# Shaping a nanobody against a RelE/ParE family toxin

The target, a type II toxin-antitoxin system RelE/ParE family toxin from Spartobacteria: MHVELLRGAEADLLEVYVRLEEVRPGLGERFYRTLDAAFERLPNYPEMAPVYRGVYRRLVLRPFGFGIFYAIESDRLMVGAILDLRQDPESIERRLSR

The starting nanobody: QVKLEESGGGLVQAGGSLRLSCAASGRTSSILIMGWFRQTPGKERELVAAIFWKDGSTHYADSVKGRFTISRDNAKSTVYLQMNSLKPEDTAVYYCAAIQLGLGFSYWGPGTQVTVSS

Predicted structure:
């Protein structure tokens, strides 16, 4: 079982990394290391995050407050979005319905 | 792991052009995004341009749109930054970077200096 980022999640990753580096050099790197550690663990425990809606599960990345939204597809963990959880819930829902 | 090697920097007059190159070697199959950042003394590092490895789509900072073009060659392990209509404000150290799952965002070497004289 392995993690695959869909194109939307790749774009999310770039946007978040850039934004955090603009706040403080090295902060985007810390975010990426936290994300990477989650992706190392997730294939071993694919159901560790609760079902959020439909096929999507939401893993919360602390202390950053981002959600990793993923689905289990056969032998892959498909990451569809990486989103700030402080935004309006309807904005999150619109992103996931695509 | 991936090693990045930058080249192509230098001194150029305002209005001129430079082409930066960044060669990636090693385990390049896991690259998701490659791009260029720049930093001037006393300022924060900023994204200049990025290319999404899977489909070749691009992203540019507003300050360089229409003047800079990021591209990759057929080998898919080298990216270029064509910088046209250069301004003194473009003077910076330019860093190549890659996003890889499992390896983080890496900056290989000291970067390459671009200096634009008026």
């Amino acid at each position: 079982m392995h993690v695959e980022l869909l194109r939307g999640a790749e774009a999310d990753l770039l946007e978040v990394y850039v934004r955090l580096e603009e706040v403080r050099p090295g902060l985007g790197e810390r975010f990426y290391r936290t994300l990477d550690a989650a992706f190392e663990r997730l294939p071993n425990y694919p159901e560790m995050a609760p079902v959020y809606r439909g096929v999507y599960r939401r893993l919360v990345l602390r202390p950053f407050g981002f959600g990793i939204f993923y689905a289990i597809e056969s032998d892959r963990l498909m990451v569809g979005a990486i989103l700030d959880l402080r935004q309006d819930p309807e904005s999150i829902e619109r992103r996931l319905s695509r | 792991q991936v090693k990045l090697e930058e080249s192509g920097g230098g001194l150029v007059q305002a209005g001129g052009s430079l082409r930066l190159s960044c060669a990636a070697s090693g385990r390049t199959s896991s690259i998701l995004i490659m791009g260029w950042f720049r930093q001037t003394p006393g300022k924060e590092r900023e994204l200049v341009a990025a290319i999404f490895w899977k489909d070749g789509s691009t992203h540019y900072a507003d300050s360089v749109k229409g003047r800079f073009t990021i591209s990759r060659d057929n080998a898919k392990s080298t990216v270029y930054l064509q910088m046209n209509s250069l301004k003194p404000e473009d003077t910076a150290v330019y860093y190549c970077a890659a996003i890889q799952l499992g390896l983080g965002f890496s900056y290989w070497g000291p970067g390459t200096q671009v200096t634009v004289s008026s």

The target's site spans one helix carrying R7, E10, L13, L14, Y17 and V18, another carrying E29, Y32, D36, F39 and E40, and the strand from H2 to L5. Initially, the binder's CDR2 faces R7 through L14, its CDR3 meets Y32, D36 and F39, and its framework covers Y17 and V18.

Numbering runs sequentially along each chain, without an antibody scheme. Nothing here has been made or assayed; all structures and outcomes are computed. Each round mutates the incumbent, the best design so far.

## 1. Position 32

Changing L to R at position 32, in CDR1, puts the design behind in the prediction. The leucine only grazes target L5, E10 and L13. The arginine variant cannot be placed reliably, so contacts offer no explanation.

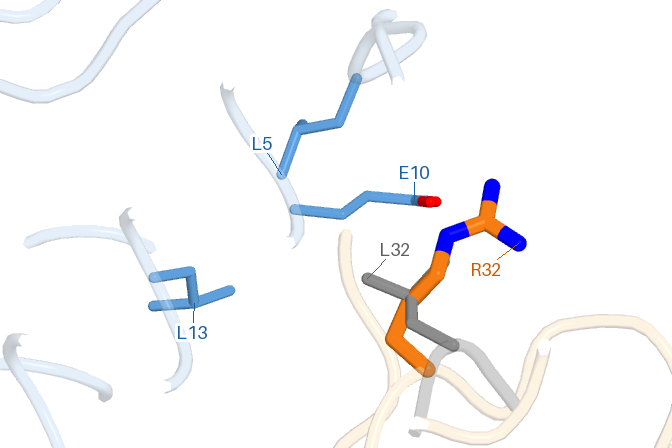
L to R at position 32 near target L5, E10 and L13, with the old side chain gray, the new one orange and target residues blue. These views use one predicted model apiece and draw its polar contacts as dashes; the description keeps to bonds found in a majority of the models.

## 2. Positions 52 and 107

With F to H at position 52 and Y to V at position 107, the modelled interface holds level. Binder F52 packs against target R7, E10, A11 and L14; histidine keeps only E10, adding a hydrogen bond. Packing gained elsewhere may offset lost salt bridges to target E4 and R7. Position 107 makes no lasting contact either way.

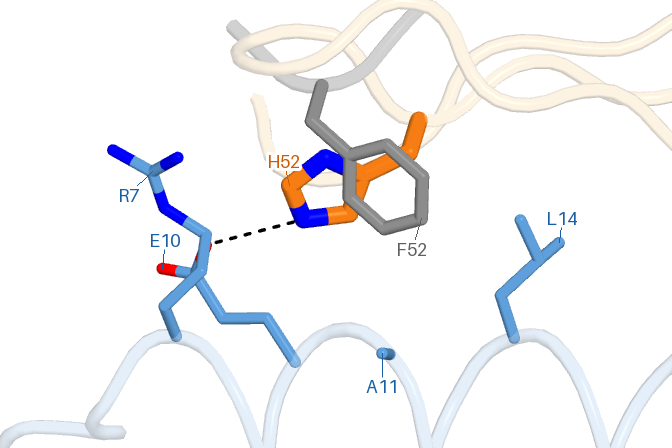
F to H at position 52, with target R7, E10, A11 and L14.

## 3. Positions 52 and 104

F to G at position 52 and G to I at position 104 are expected to reduce affinity. No dependable pose emerges. Glycine removes the ring that covers target L14, while isoleucine adds bulk near target Y32; either could be responsible.

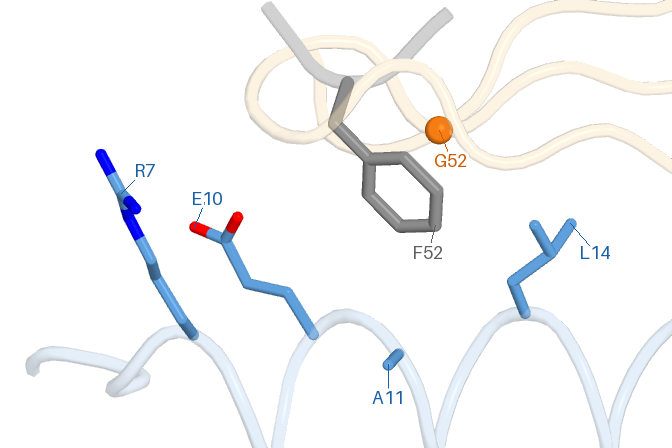
F to G at position 52, beside target R7, E10, A11 and L14.

## 4. Positions 52 and 57

The modelled interface improves with F to T at position 52 and S to D at position 57, and both carry forward. Threonine retains packing on target E10 and L14, while aspartate gives up serine's hydrogen bond to target R7. Binder K54 gains hydrogen bonds to target E10 and the L5 backbone, suggesting that CDR2 settles differently around the smaller residue.

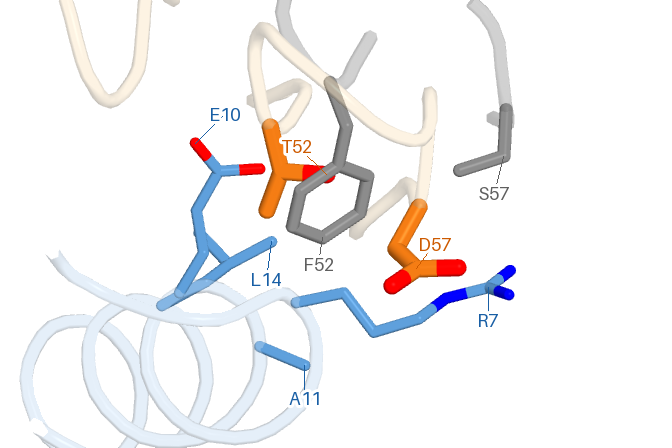
F to T at position 52 and S to D at position 57, with target R7, E10, A11 and L14.

## 5. Positions 57, 99 and 102

D to S at position 57, I to P at position 99 and G to L at position 102 come out far behind in the prediction, without a trustworthy pose. In the incumbent, I99 packs on target Y17 and Y32, and the G102 backbone bonds to target D36. Proline might distort CDR3, but its effect is not isolated.

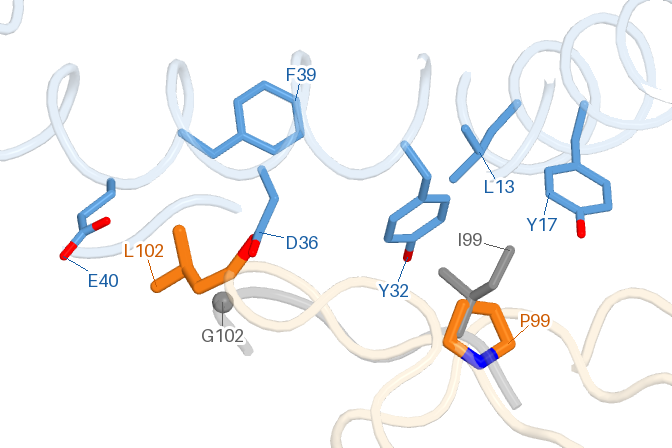
G to L at position 102 and I to P at position 99, near target Y17, Y32 and D36.

## 6. Positions 102 and 106

G to Y at position 102 and S to T at position 106 are expected to enhance affinity, and both join the incumbent. Tyrosine keeps the backbone bond to target D36, packs on target V3, F39 and E40, and hydrogen-bonds to the V3 backbone. This added coverage plausibly outweighs the bonds to target E29 lost at position 106.

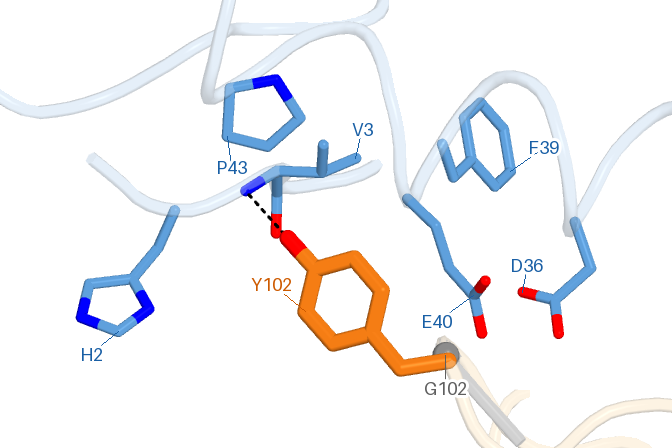
G to Y at position 102, among target V3, D36, F39 and E40.

## 7. Positions 33 and 54

After I to W at position 33 and K to L at position 54, the modelled interface deteriorates. Tryptophan trades target L13 for Y17 and Y32, while leucine loses lysine's bond to the target L5 backbone. CDR3 also loses contacts with target Y17 and Y32, perhaps crowded by the large ring.

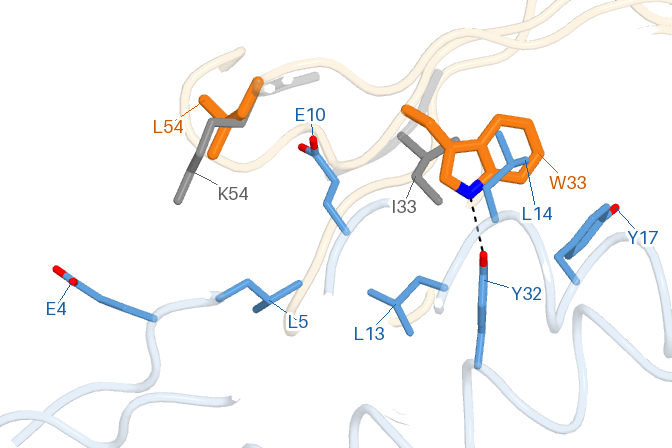
I to W at position 33 and K to L at position 54, with target L5, L13, Y17 and Y32.

## 8. Position 32

L to R at position 32, now on the updated incumbent, falls far behind in the prediction. Arginine forms a salt bridge with target E10 but abandons leucine's packing on target L5, L13 and Y32. Binder T52 also loses hold of E10. The charge pair apparently cannot repay what it displaces.

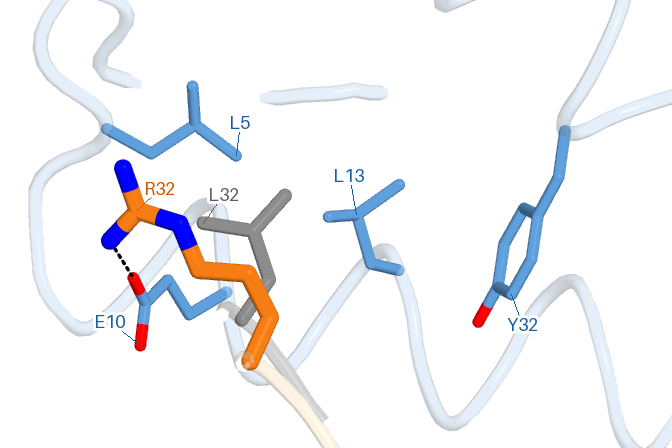
L to R at position 32, among target L5, E10, L13 and Y32.

## 9. Positions 32, 52 and 100

L to F at position 32, T to F at position 52 and Q to E at position 100 are expected to reduce affinity sharply. The variant's placement is uncertain. Phenylalanine cannot reproduce the hydrogen bond binder T52 now makes to target E10, though any of the three mutations could contribute.

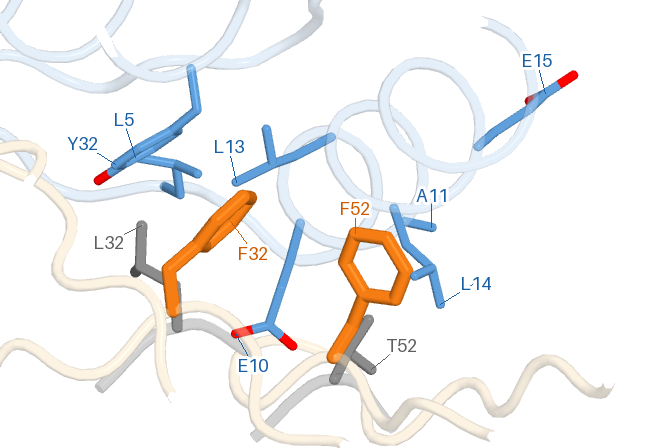
L to F at position 32 and T to F at position 52, laid onto the earlier design's pose near target L5, E10 and L14.

## 10. Position 55

D to G at position 55 comes out ahead in the prediction and is kept. The aspartate packs on target R7 but sits close to the like-charged target E10. Glycine probably relieves that repulsion while preserving the backbone bond to E10, and binder W53 adds another.

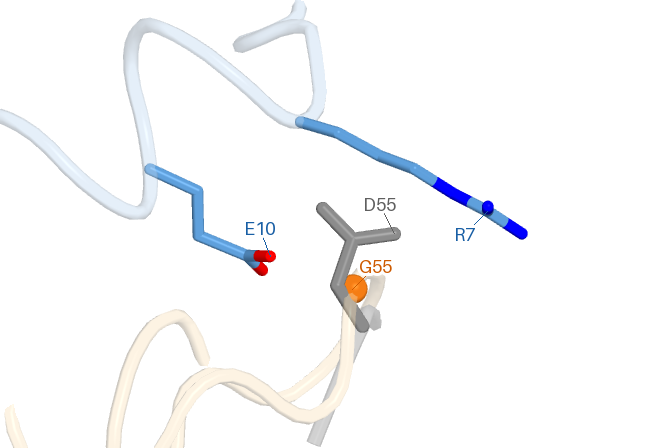
D to G at position 55, beside target R7 and E10.

## 11. Positions 33 and 102

The modelled interface deteriorates badly with I to D at position 33 and Y to P at position 102, leaving no credible pose. Aspartate likely suits target L13 and L14 poorly, and proline lacks both tyrosine's aromatic ring and a backbone NH to offer target D36.

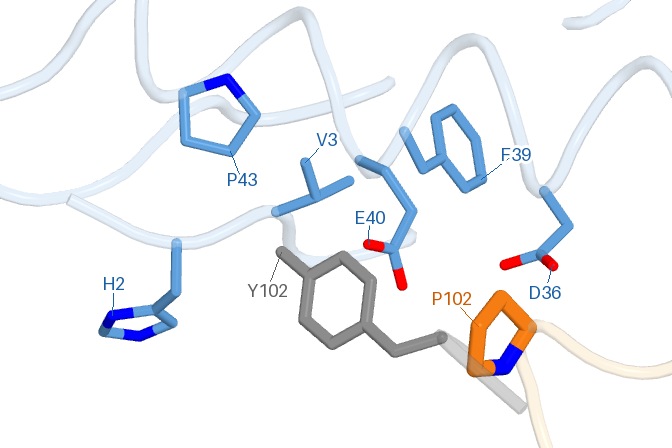
Y to P at position 102, near target V3, D36, F39 and E40.

## 12. Positions 32 and 99

L to R at position 32 with I to L at position 99 lands far behind in the prediction. Packing on target L5 and Y32 gives way to an arginine that merely brushes L5 and E10. Binder L99 keeps target Y32 but loses Y17. Arginine, already unfavorable alone, is the likelier cause.

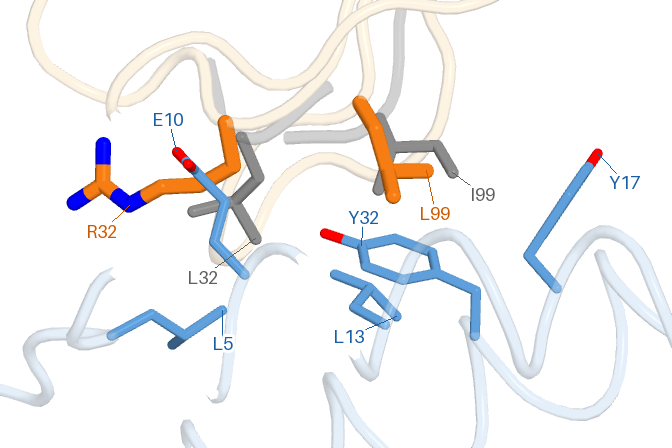
L to R at position 32 and I to L at position 99, with target L5, Y17 and Y32.

## 13. Positions 101 and 105

L to F at position 101 and F to Y at position 105 are expected to reduce affinity. Binder F101 adds target L5 to its packing on V3 and F39 but loses the backbone bond to target Y32. Position 105 loosens from target E29. Larger side chains may fit this surface less closely.

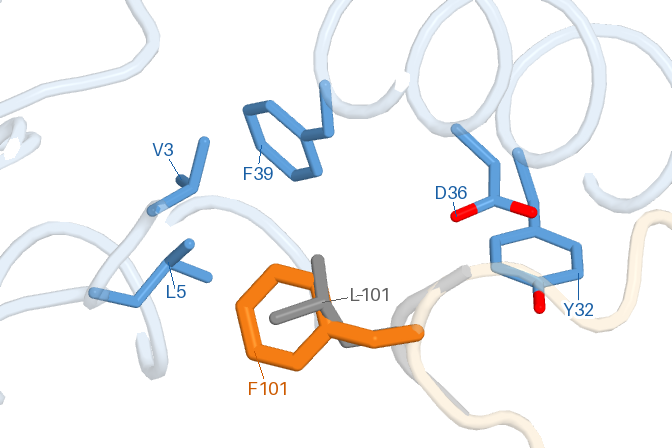
L to F at position 101, with target V3, L5, Y32 and F39.

## 14. Positions 104 and 105

With G to S at position 104 and F to L at position 105, the design comes out behind in the prediction. Serine adds a hydrogen bond to target D36, but leucine scarcely reaches target E29, where phenylalanine packs. The extra bond seems insufficient compensation.

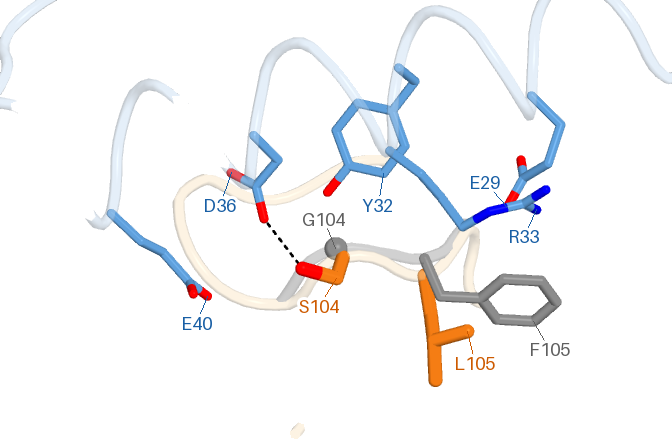
G to S at position 104 and F to L at position 105, near target E29, Y32 and D36.

## 15. Positions 53 and 104

The modelled interface deteriorates under W to Y at position 53 and G to Y at position 104. Binder Y104 packs on target D36 and bonds to target E40, yet position 53 loses its backbone bond to target E10. The contacts do not settle which mutation is costly.

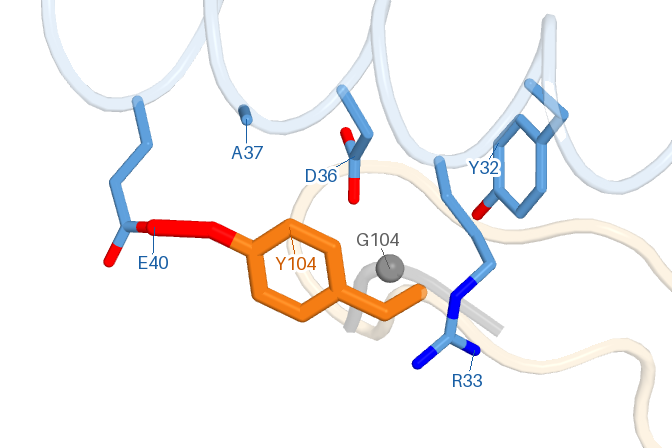
G to Y at position 104, beside target D36 and E40.

## 16. Positions 33, 99 and 102

I to H at position 33, I to L at position 99 and Y to E at position 102 are expected to reduce affinity greatly. Histidine retains target L13 and L14, while binder L99 loses target Y17. Glutamate forfeits tyrosine's packing and brings negative charge near target D36, plausibly the main penalty.

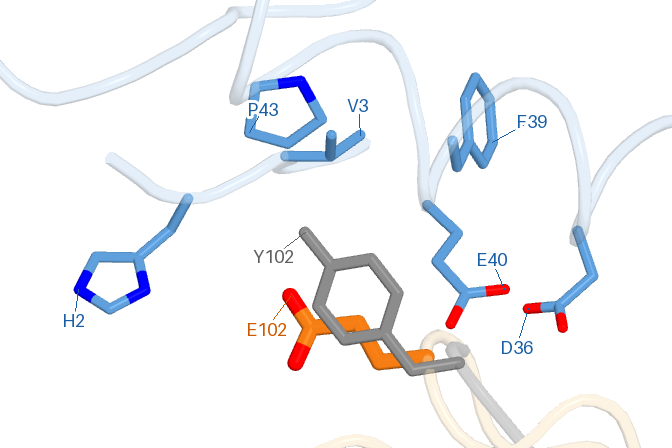
Y to E at position 102, with target V3, D36, F39 and E40.

## 17. Positions 99, 100 and 103

I to L at position 99, Q to A at position 100 and L to G at position 103 come out ahead in the prediction, and all are adopted. Leucine here packs on both target Y17 and Y32. Binder A100 and G103 preserve backbone bonds to target Y32 and D36, respectively, and binder T106 gains bonds to target E29. Trimming side chains may help CDR3 settle.

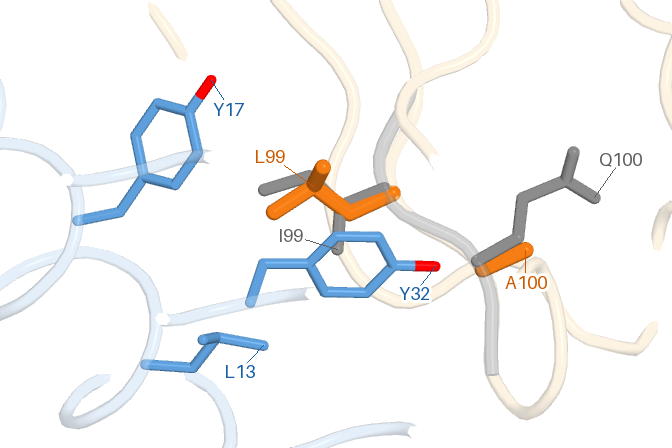
I to L at position 99 and Q to A at position 100, near target L13, Y17 and Y32.

## 18. Positions 59 and 100

H to L at position 59 and A to H at position 100 leave predicted affinity about unchanged, so the incumbent stays. Position 59 keeps target L14 and swaps V18 for E15; position 100 keeps its backbone bond to target Y32. Small gains elsewhere may balance binder Y102 losing its bond to target V3.

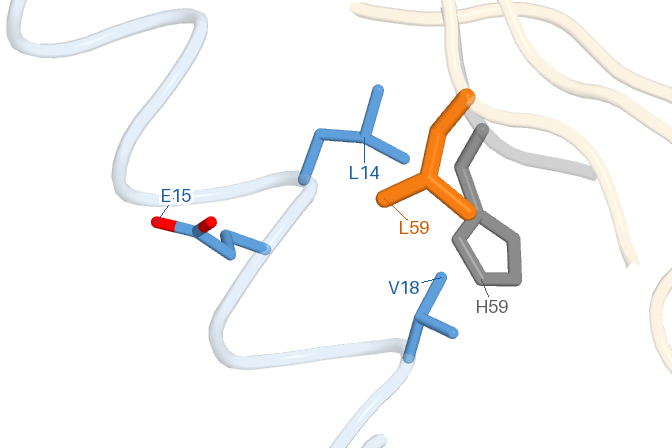
H to L at position 59, with target L14, E15 and V18.

## 19. Positions 100 and 102

Following A to N at position 100 and Y to F at position 102, the modelled interface deteriorates. Asparagine retains the backbone bond to target Y32. Phenylalanine packs like tyrosine but lacks the hydroxyl to bond with the target V3 backbone. That loss may matter, although round 18 absorbs it.

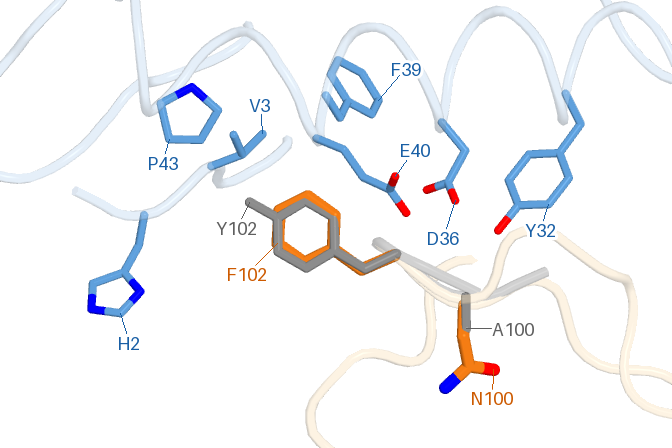
Y to F at position 102 and A to N at position 100, near target V3, Y32 and F39.

## What this target wants

The best design, from round 17, is far ahead of the start in the prediction and has a confidently modelled interface: QVKLEESGGGLVQAGGSLRLSCAASGRTSSILIMGWFRQTPGKERELVAAITWKGGDTHYADSVKGRFTISRDNAKSTVYLQMNSLKPEDTAVYYCAALALYGGFTYWGPGTQVTVSS

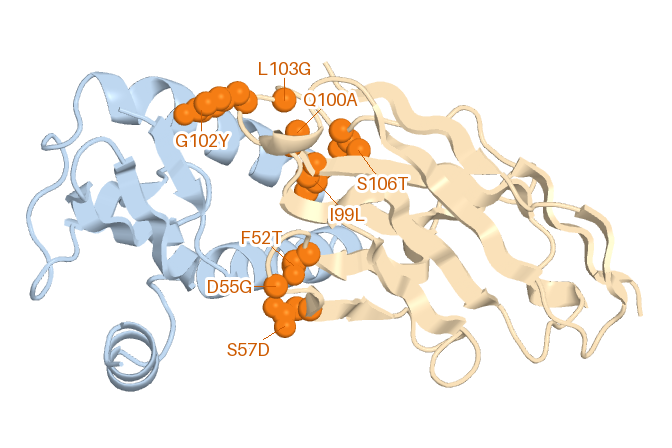
The final complex, with the target pale blue, the binder pale orange and side chains differing from the start as orange spheres.

The predictions favor aliphatic binder residues at 32, 33, 99 and 101, covering target V3, L5, L13, L14, Y17, Y32 and F39. Framework F37 and L47 extend that cover over target Y17 and V18. At binder position 102 they favor tyrosine, which combines broad packing with a bond to the target's strand.

The target's acids are met largely by backbone: binder K54 and G55 bond to E10, and binder residues 102 to 104 to D36. Small side chains appear to suit these loops, with T52, G55, A100, G103 and G104 in the best design, while binder K54 also pairs with target E4.

The predictions disfavor arginine at binder position 32 and an acid at 55, beside target E10. More tentatively, since these mutations come in combinations, avoid acids at 33 and 102, proline in CDR3, and replacing F105 or G104.